The target was cytochrome c from Alphaproteobacteria: MLLPAAASGAAADQVDQGQPLYAENCASCHGVKLEGQPDWRRRLDSGRMPAPPHDASGHSWHHSDAALFRLTKQGVAAVVGNGYQSDMPAFAEVLSDDEIRAILDYIKGTWPAKQRQVQAEISRDASALSQ

The starting nanobody, numbered sequentially along its chain, was: EVQLLESGGGEVQPGGSLRLSCAASGFTSGDPTTSWYRQAPGKQREWVSIIIKGDSTAYAESVKGRFTISRDNAKNTLYLQMSSLRAEDTAVYYCARYDRVFRGGKIRRYTYWGQGTLVTVKP

Predicted structure:
């Protein structure tokens, strides 16, 4: 592997570009247009779930900010526990917290205003209950 | 040893067209996720386009409708067809290729970069 162009990117390593981070890390499973996998509501033959959409047709906007962050950072299997099998990996060792937030901000920014409002309420309610 | 080598850059007038190529060698995987990035002098590197398995594509808003990413997997070559070029498209263009190994709920990601090819759009 050739050296990354660290000098060219040193001062420019900003976390404000969630779309490229999504494209690089998420789109192969969740779709470049956030459309998810075909037949995403149906278990695969392995018993695992296909990657759902991240647009308004999916259910990502039904989760709080904290839940989305945790699922991305720790991976679905670790968050669900009890031996649950998932193809959604942990990103803790490849993305910083700010990069994860940038990805989630990008995803949320693609939602219509109604879905953004519902998700904001879910996040607020989850914070009130996390005691 | 893996290598990515961009070519096709040059000088062009506004409204002109160029086709960039990125030749890949040393990779064993046949249907990779690959991207174009660009960096103008004094500016941050900026994502341009991506093509993933199954030939699904996405574009930065600033280039949508003017640039087309494509590839020829038999030749291990990624392309960027650029049209309706503007002065703000002046930059060094880089290809990037991602090798990913997913195993046991973990992802290992390796990103490879080319050396870049310069595109200059002049009035």
């Amino acid at each position: 592997m050739l050296l990354p162009a660290a000098a060219s990117g040193a001062a420019a390593d900003q976390v404000d570009q969630g779309q490229p981070l999504y494209a690089e890390n998420c789109a192969s499973c969740h779709g470049v247009k956030l459309e998810g996998q075909p037949d995403w509501r149906r278990r695969l033959d392995s018993g695992r779930m296909p990657a759902p959409p991240h647009d308004a047709s999916g259910h990502s906007w039904h989760h709080s900010d904290a839940a989305l962050f945790r699922l991305t950072k720790q991976g679905v299997a670790a968050v669900v526990g009890n031996g649950y099998q998932s193809d959604m990996p942990a990103f803790a060792e490849v993305l910083s917290d700010d990069e994860i937030r940038a990805i989630l901000d990008y995803i949320k920014g693609t939602w219509p205003a109604k879905q953004r409002q519902v998700q904001a309420e879910i996040s607020r309610d989850a914070s009130a209950l996390s005691q | 040893e893996v290598q990515l080598l961009e070519s096709g850059g040059g000088e062009v007038q506004p409204g002109g067209s160029l086709r960039l190529s990125c030749a890949a060698s040393g990779f064993t995987s046949g249907d990779p996720t690959t991207s174009w990035y660009r960096q103008a002098p004094g500016k941050q590197r900026e994502w341009v386009s991506i093509i993933i398995k199954g030939d699904s594509t996405a574009y930065a808003e600033s280039v949508k409708g003017r640039f087309t990413i494509s590839r020829d997997n038999a030749k291990n070559t990624l392309y960027l067809q650029m049209s309706s070029l503007r002065a703000e498209d002046t930059a060094v263009y880089y290809c990037a290729r991602y090798d990913r190994v997913f195993r046991g709920g973990k992802i290992r990601r390796y990103t490879y970069w080319g050396q870049g090819t310069l595109v200059t759009v002049k009035p």

All structures and effects on binding were computed, so they are plausible estimates rather than measurements.

The first design carried R100D, G105Y and R109A in the binder's CDR3. Both arginines had grazed target Glu24 and Asn25, and Gly105 had shared a backbone hydrogen bond with target Ala90. Predicted affinity was lower than for the starting sequence, which remained the baseline. The variant could not be placed reliably on the target; replacing positive charge with negative charge near Glu24 may have contributed.

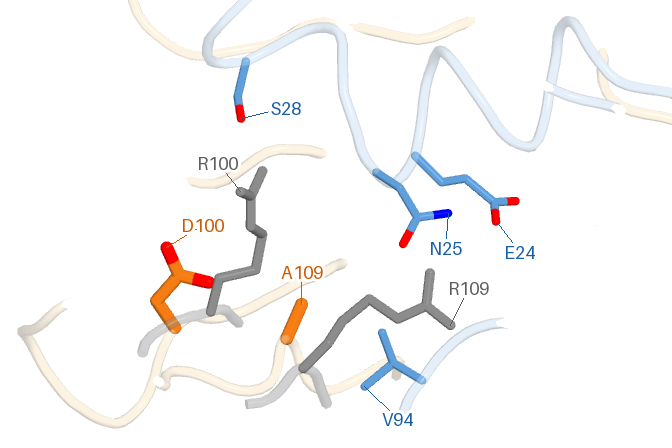
R109A and R100D overlaid on the earlier pose near target Glu24, Asn25, Ser28 and Val94, with old side chains gray, new ones orange and target residues blue. Throughout, dashed lines are the polar contacts of just the one model drawn; only those that persist from model to model count as bonds in the text.

F102A, K106E and Y112F came next. Binder Phe102 and Lys106 had brushed target Pro89, while Tyr112 had no consistent partner. The design ranked lower. Its binding mode was uncertain, and no single mutation could be blamed.

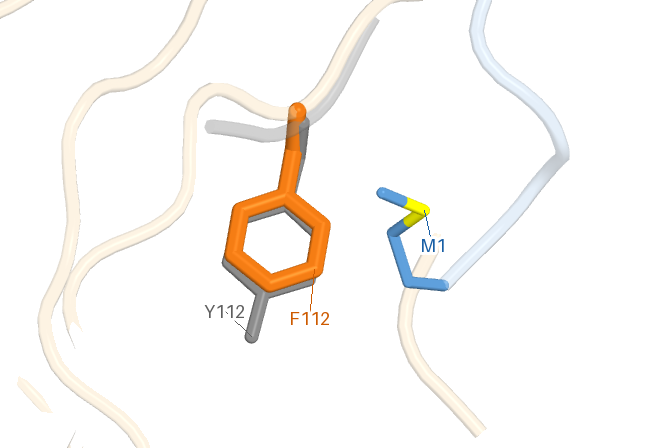
Y112F overlaid on the earlier pose, with target Met1.

I50M altered a CDR2 residue that rested against target Ala23. The mutation was predicted to weaken binding. No dependable complex emerged, but branched isoleucine may have suited this small nonpolar patch better than the longer, more flexible methionine.

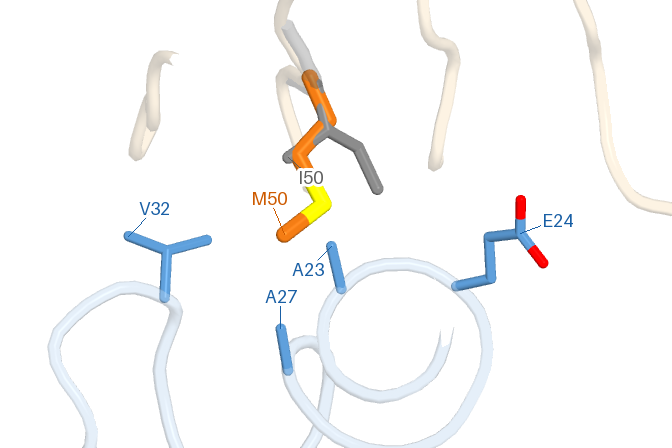
I50M overlaid on the earlier pose, with target Ala23, Glu24, Ala27 and Val32.

F102N put a polar amide in place of the ring that skimmed target Pro89. Predicted affinity was essentially unchanged, and the mutation was not retained. Binder Asn102 made no persistent contact, suggesting that the ring had contributed little in this setting.

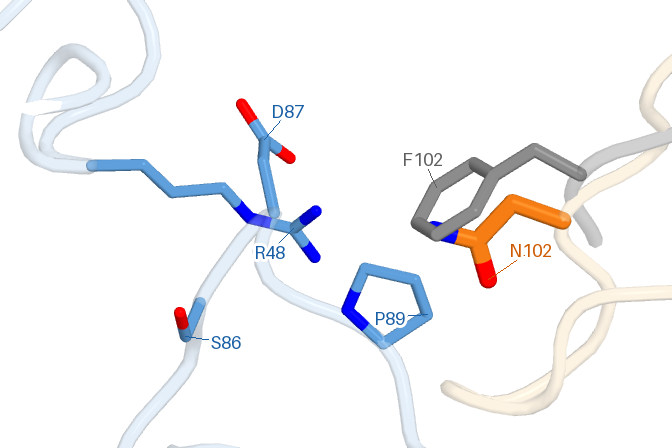
F102N with target Arg48, Ser86, Asp87 and Pro89.

I107A shortened a CDR3 side chain that lay against target Pro89, Phe91 and Val94. This design ranked higher and became the baseline. Binder Ala107 lost the Val94 contact, kept the other two and gained a backbone hydrogen bond with target Ala90. The smaller side chain probably let the two backbones approach closely enough to pair.

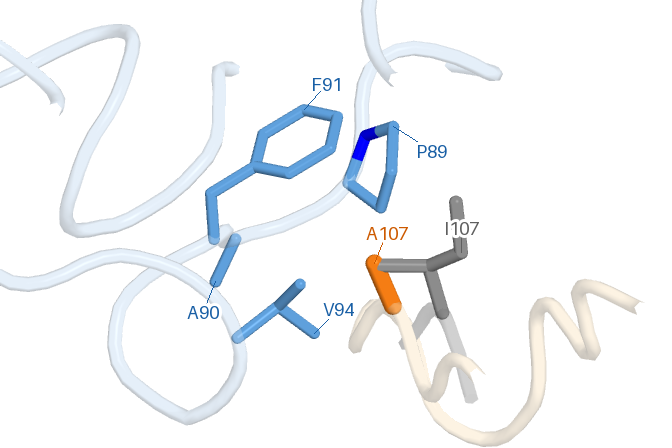
I107A with target Pro89, Ala90, Phe91 and Val94.

F102I and K106I were then combined. In the new baseline, binder Phe102 leaned on target Pro89, and Lys106 formed a salt bridge with target Glu93. The pair was expected to enhance affinity and was carried forward. Ile102 kept the proline contact, and Ile106 lay against Glu93 without a charge pair. Beta-branched residues favor an extended backbone, which might have steadied the loop, although this design did not separate their effects.

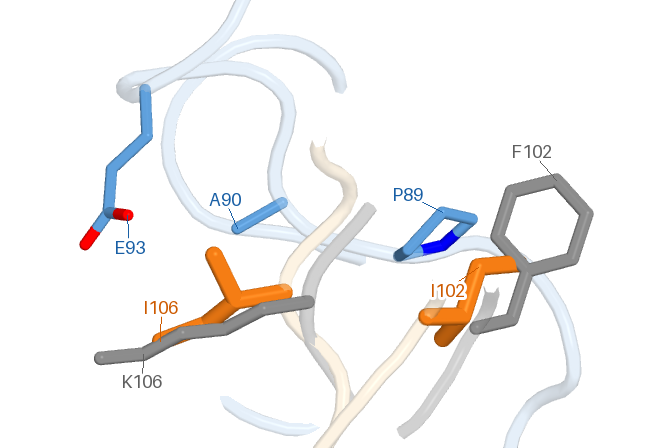
K106I and F102I with target Pro89, Ala90 and Glu93.

Another design paired I52V with Y98F. Binder Ile52 had contacted target Ala27, Ser28 and Val32, and Tyr98 had both touched and hydrogen-bonded to target Glu24. It ranked about level with the baseline and was set aside. Val52 reached only Val32, Phe98 met Glu24 without the hydrogen bond, and binder Arg100 lost its bond to the Glu24 backbone. The missing interactions were apparently dispensable or offset.

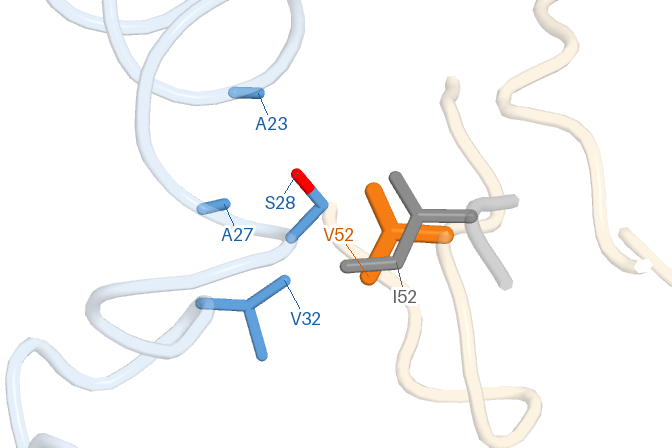
I52V with target Ala23, Ala27, Ser28 and Val32.

Y98A, R100E, G105D and R108N all fell in CDR3. On the target, Glu24 had hydrogen-bonded to binder Tyr98 and Arg100, Ser28 to Arg100, and Ala90 to Gly105, while Glu93 had formed a salt bridge with Arg108. Predicted affinity was far lower, and the complex could not be modelled with confidence. A strong shift toward negative charge plausibly caused repulsion from the two target glutamates, in addition to removing their partners.

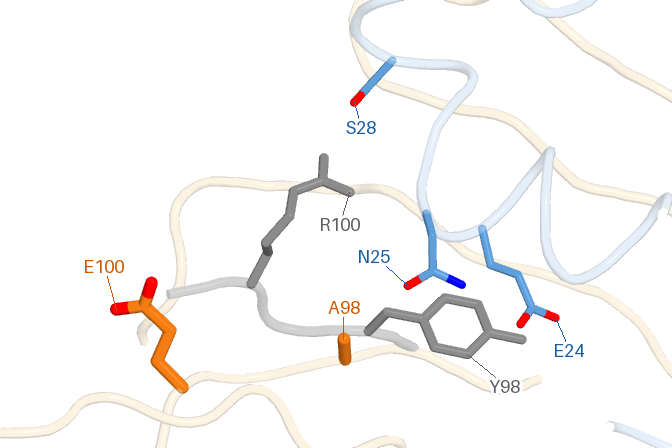
R100E and Y98A overlaid on the earlier pose, with target Glu24, Asn25 and Ser28.

T33N, T34M, I52V and R100L spanned all three binder loops. Neither threonine had a stable contact, Ile52 had covered target Ala27, Ser28 and Val32, and Arg100 had hydrogen-bonded to target Ser28 and the Glu24 backbone. Together they were predicted to strengthen binding, and all four entered the baseline. Binder Asn33 now bonded to the Glu24 backbone, Met34 stayed off the target, Val52 touched Val32, and Leu100 just reached target Asn25. Asparagine may have taken over part of the arginine's role with a less flexible side chain, but the gain belonged to the set.

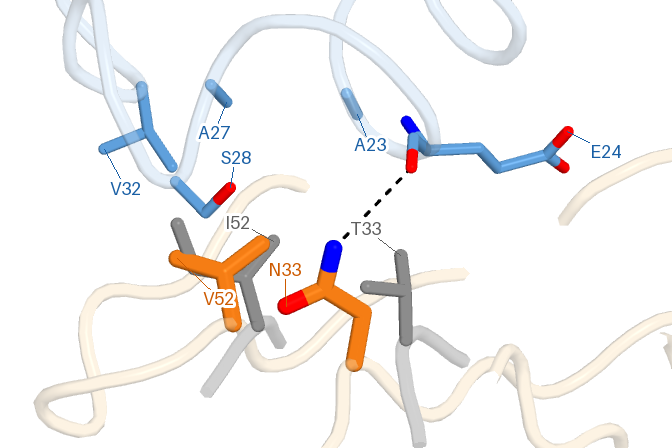
I52V and T33N with target Ala23, Glu24, Ala27, Ser28 and Val32.

The next design contained S35G, Y98A, G105A and R108S. Target Glu24 had a faint contact with binder Ser35 and a hydrogen bond with Tyr98; Gly105 had paired with target Ala90, and Arg108 with target Glu93. The design ranked lower. Ala105 preserved the backbone bond, but Gly35 and Ala98 no longer engaged the target, and Ser108 only skirted Glu93 and Val94. Reduced contact with both glutamates was a likely cause.

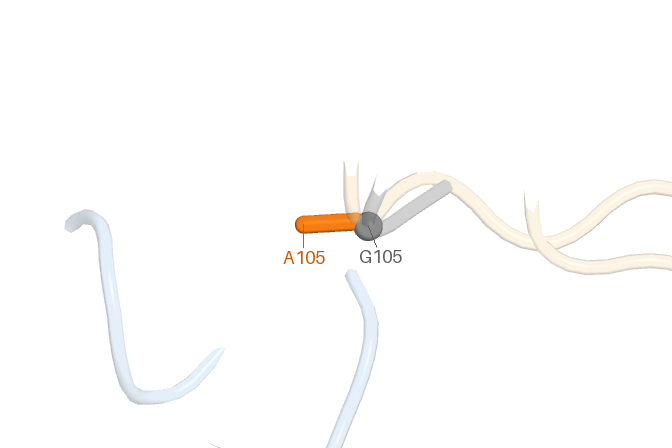
G105A, with no target residue near enough to show.

S56T, Y98H, L100M and R108E followed. The original binder residues had, respectively, rested on target Val32, hydrogen-bonded to Glu24, grazed Asn25 and formed a salt bridge with Glu93. These mutations were expected to reduce affinity. Thr56 kept its contact, His98 touched Glu24 without bonding, and Met100 settled against target Asn25 and Phe91. Binder Glu108, however, sat close to Glu93, and turning attraction into repulsion probably outweighed any added packing.

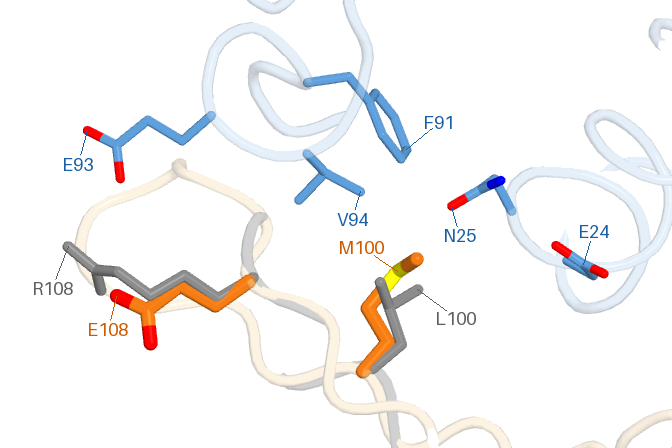
L100M and R108E with target Glu24, Asn25, Phe91, Glu93 and Val94.

Y110K replaced a CDR3 tyrosine that had no regular contact with the target. The ranking hardly moved, so the baseline stood. The lysine found no partner either, consistent with a position outside the interface.

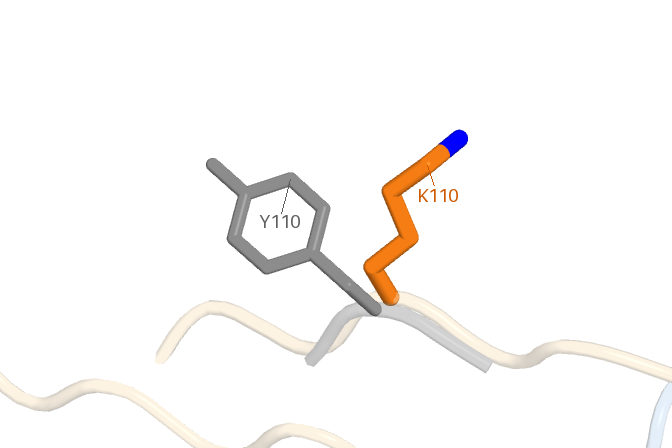
Y110K, with no target residue within drawing range.

I50V, T57L, I102V and A107H were introduced together. Binder Ile50 had lain against target Ala23 and Glu24, Thr57 had brushed Val32, and Ile102 had met Pro89. Ala107 had nestled against target Pro89 and Phe91 while bonding to Ala90. The design ranked far lower, with no trustworthy binding mode. Histidine may have crowded the site where alanine had outperformed isoleucine, though the two shorter valines could also have cost packing.

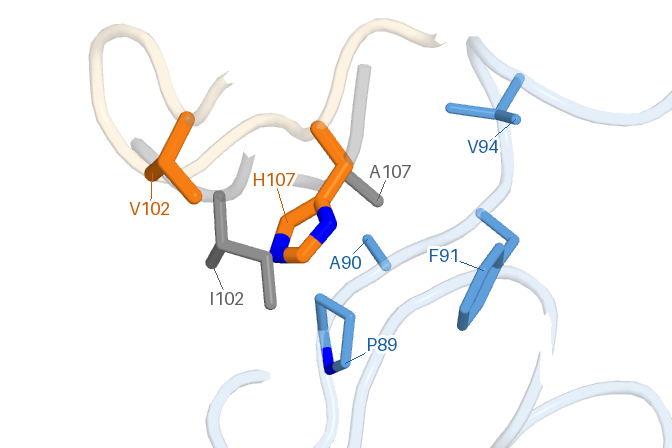
A107H and I102V with target Pro89, Ala90, Phe91 and Val94.

Another combination was S35R, T57Y, I102F and G105Y. Binder Ser35 and Thr57 had made glancing contacts with target Glu24 and Val32, while Ile102 and Gly105 had engaged target Pro89 and Ala90. Predicted affinity was much lower. Yet those contacts persisted, Arg35 gained a salt bridge with Glu24, and Tyr105 reached target Ala77. The contacts did not explain the loss; strain from four larger side chains was one possibility.

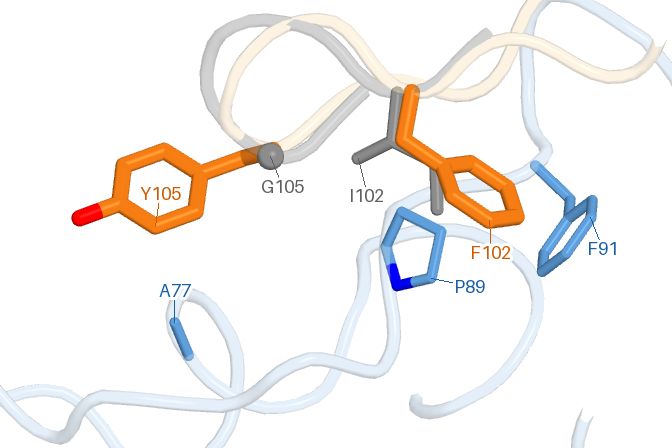
G105Y and I102F with target Ala77, Pro89 and Phe91.

Y98R, V101I and Y110K were made in CDR3. Of the replaced residues, only Tyr98 had engaged the target, through packing and a hydrogen bond at Glu24. Predicted affinity was higher, and this design became the baseline. Arg98 only grazed Glu24, and Ile101 and Lys110 had no lasting contacts. Elsewhere on the binder, Ser35 gained a hydrogen bond to Glu24, Tyr37 packed against it and Trp47 met target Ala23, while Asn33 and Arg109 lost their hydrogen bond and salt bridge to Glu24. The benefit may have come from this rearrangement. Y110K alone had been neutral, which pointed tentatively to the other two mutations.

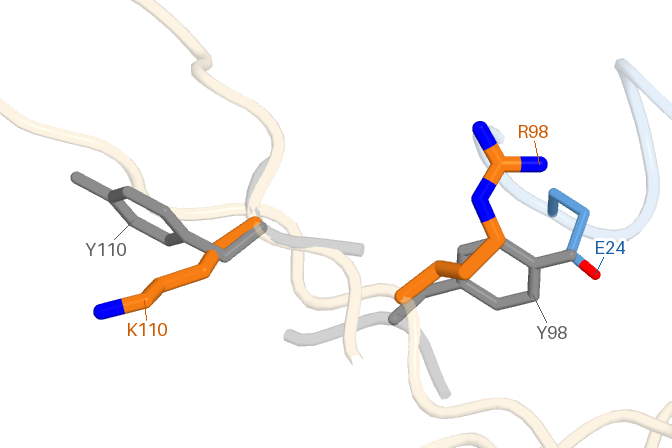
Y98R and Y110K with target Glu24.

I106K restored the original lysine where isoleucine had lain against target Glu93. Little change in affinity was expected, and isoleucine stayed. Binder Lys106 made only marginal contacts with target Pro89, Ala90 and Glu93. This tolerance hinted that F102I had mattered more in the earlier pair, although the background had since changed.

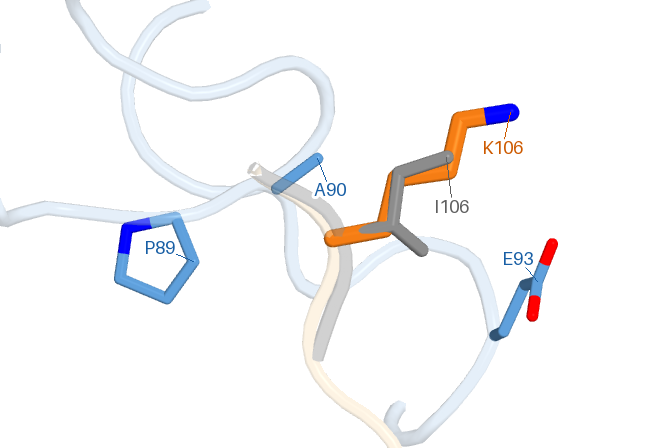
I106K with target Pro89, Ala90 and Glu93.

I106T placed a smaller, polar residue at the same contact with target Glu93. The design ranked about the same and was not adopted. Threonine maintained the contact, suggesting that the position did not require a hydrophobic side chain.

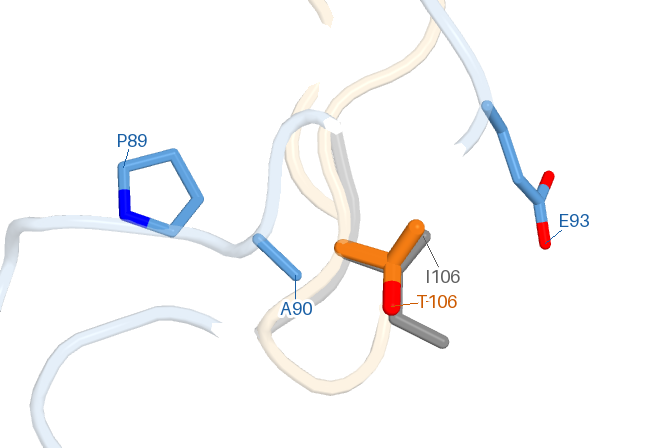
I106T with target Pro89, Ala90 and Glu93.

The best design carried T33N, T34M, I52V, Y98R, R100L, V101I, F102I, K106I, I107A and Y110K. It ranked far higher than the start and had a confidently predicted interface. Its sequence was: EVQLLESGGGEVQPGGSLRLSCAASGFTSGDPNMSWYRQAPGKQREWVSIIVKGDSTAYAESVKGRFTISRDNAKNTLYLQMSSLRAEDTAVYYCARRDLIIRGGIARRKTYWGQGTLVTVKP

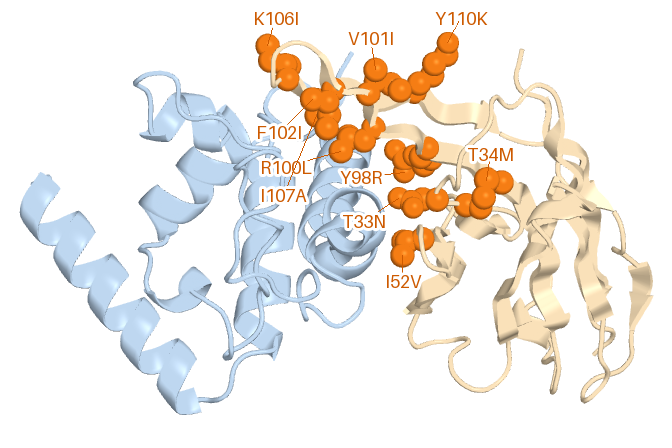
The final complex, with the target pale blue, the binder pale orange and side chains differing from the start as orange spheres.

Overall, the predictions favored a CDR3 whose backbone paired with target Ala90 through Gly105 and Ala107. A small side chain at binder position 107 was the only gain traced to a single mutation. Aliphatic residues flanked this pairing, with Ile102 on target Pro89 and Leu100 on target Phe91 and Val94. Binder Arg108 supplied a positive charge for target Glu93, and Arg109 hydrogen-bonded to target Asn25 and the Glu24 backbone.

Along the target helix, the favored design offered Glu24 hydrogen bonds from binder Ser35 and Tyr37, and covered Ala23 and Glu24 with the hydrophobic Trp47 and Ile50. Trp47 also reached target Gln19 and Pro20, and the Tyr59 backbone bonded to Gln19. The compact binder residues Val52, Ser56 and Ala58 surrounded target Val32.

Binder positions 106 and 110 tolerated the single mutations tried. The predictions disfavored methionine at position 50, as well as combinations that added acidic residues to CDR3, removed Arg108 or placed bulky side chains at 105 or 107.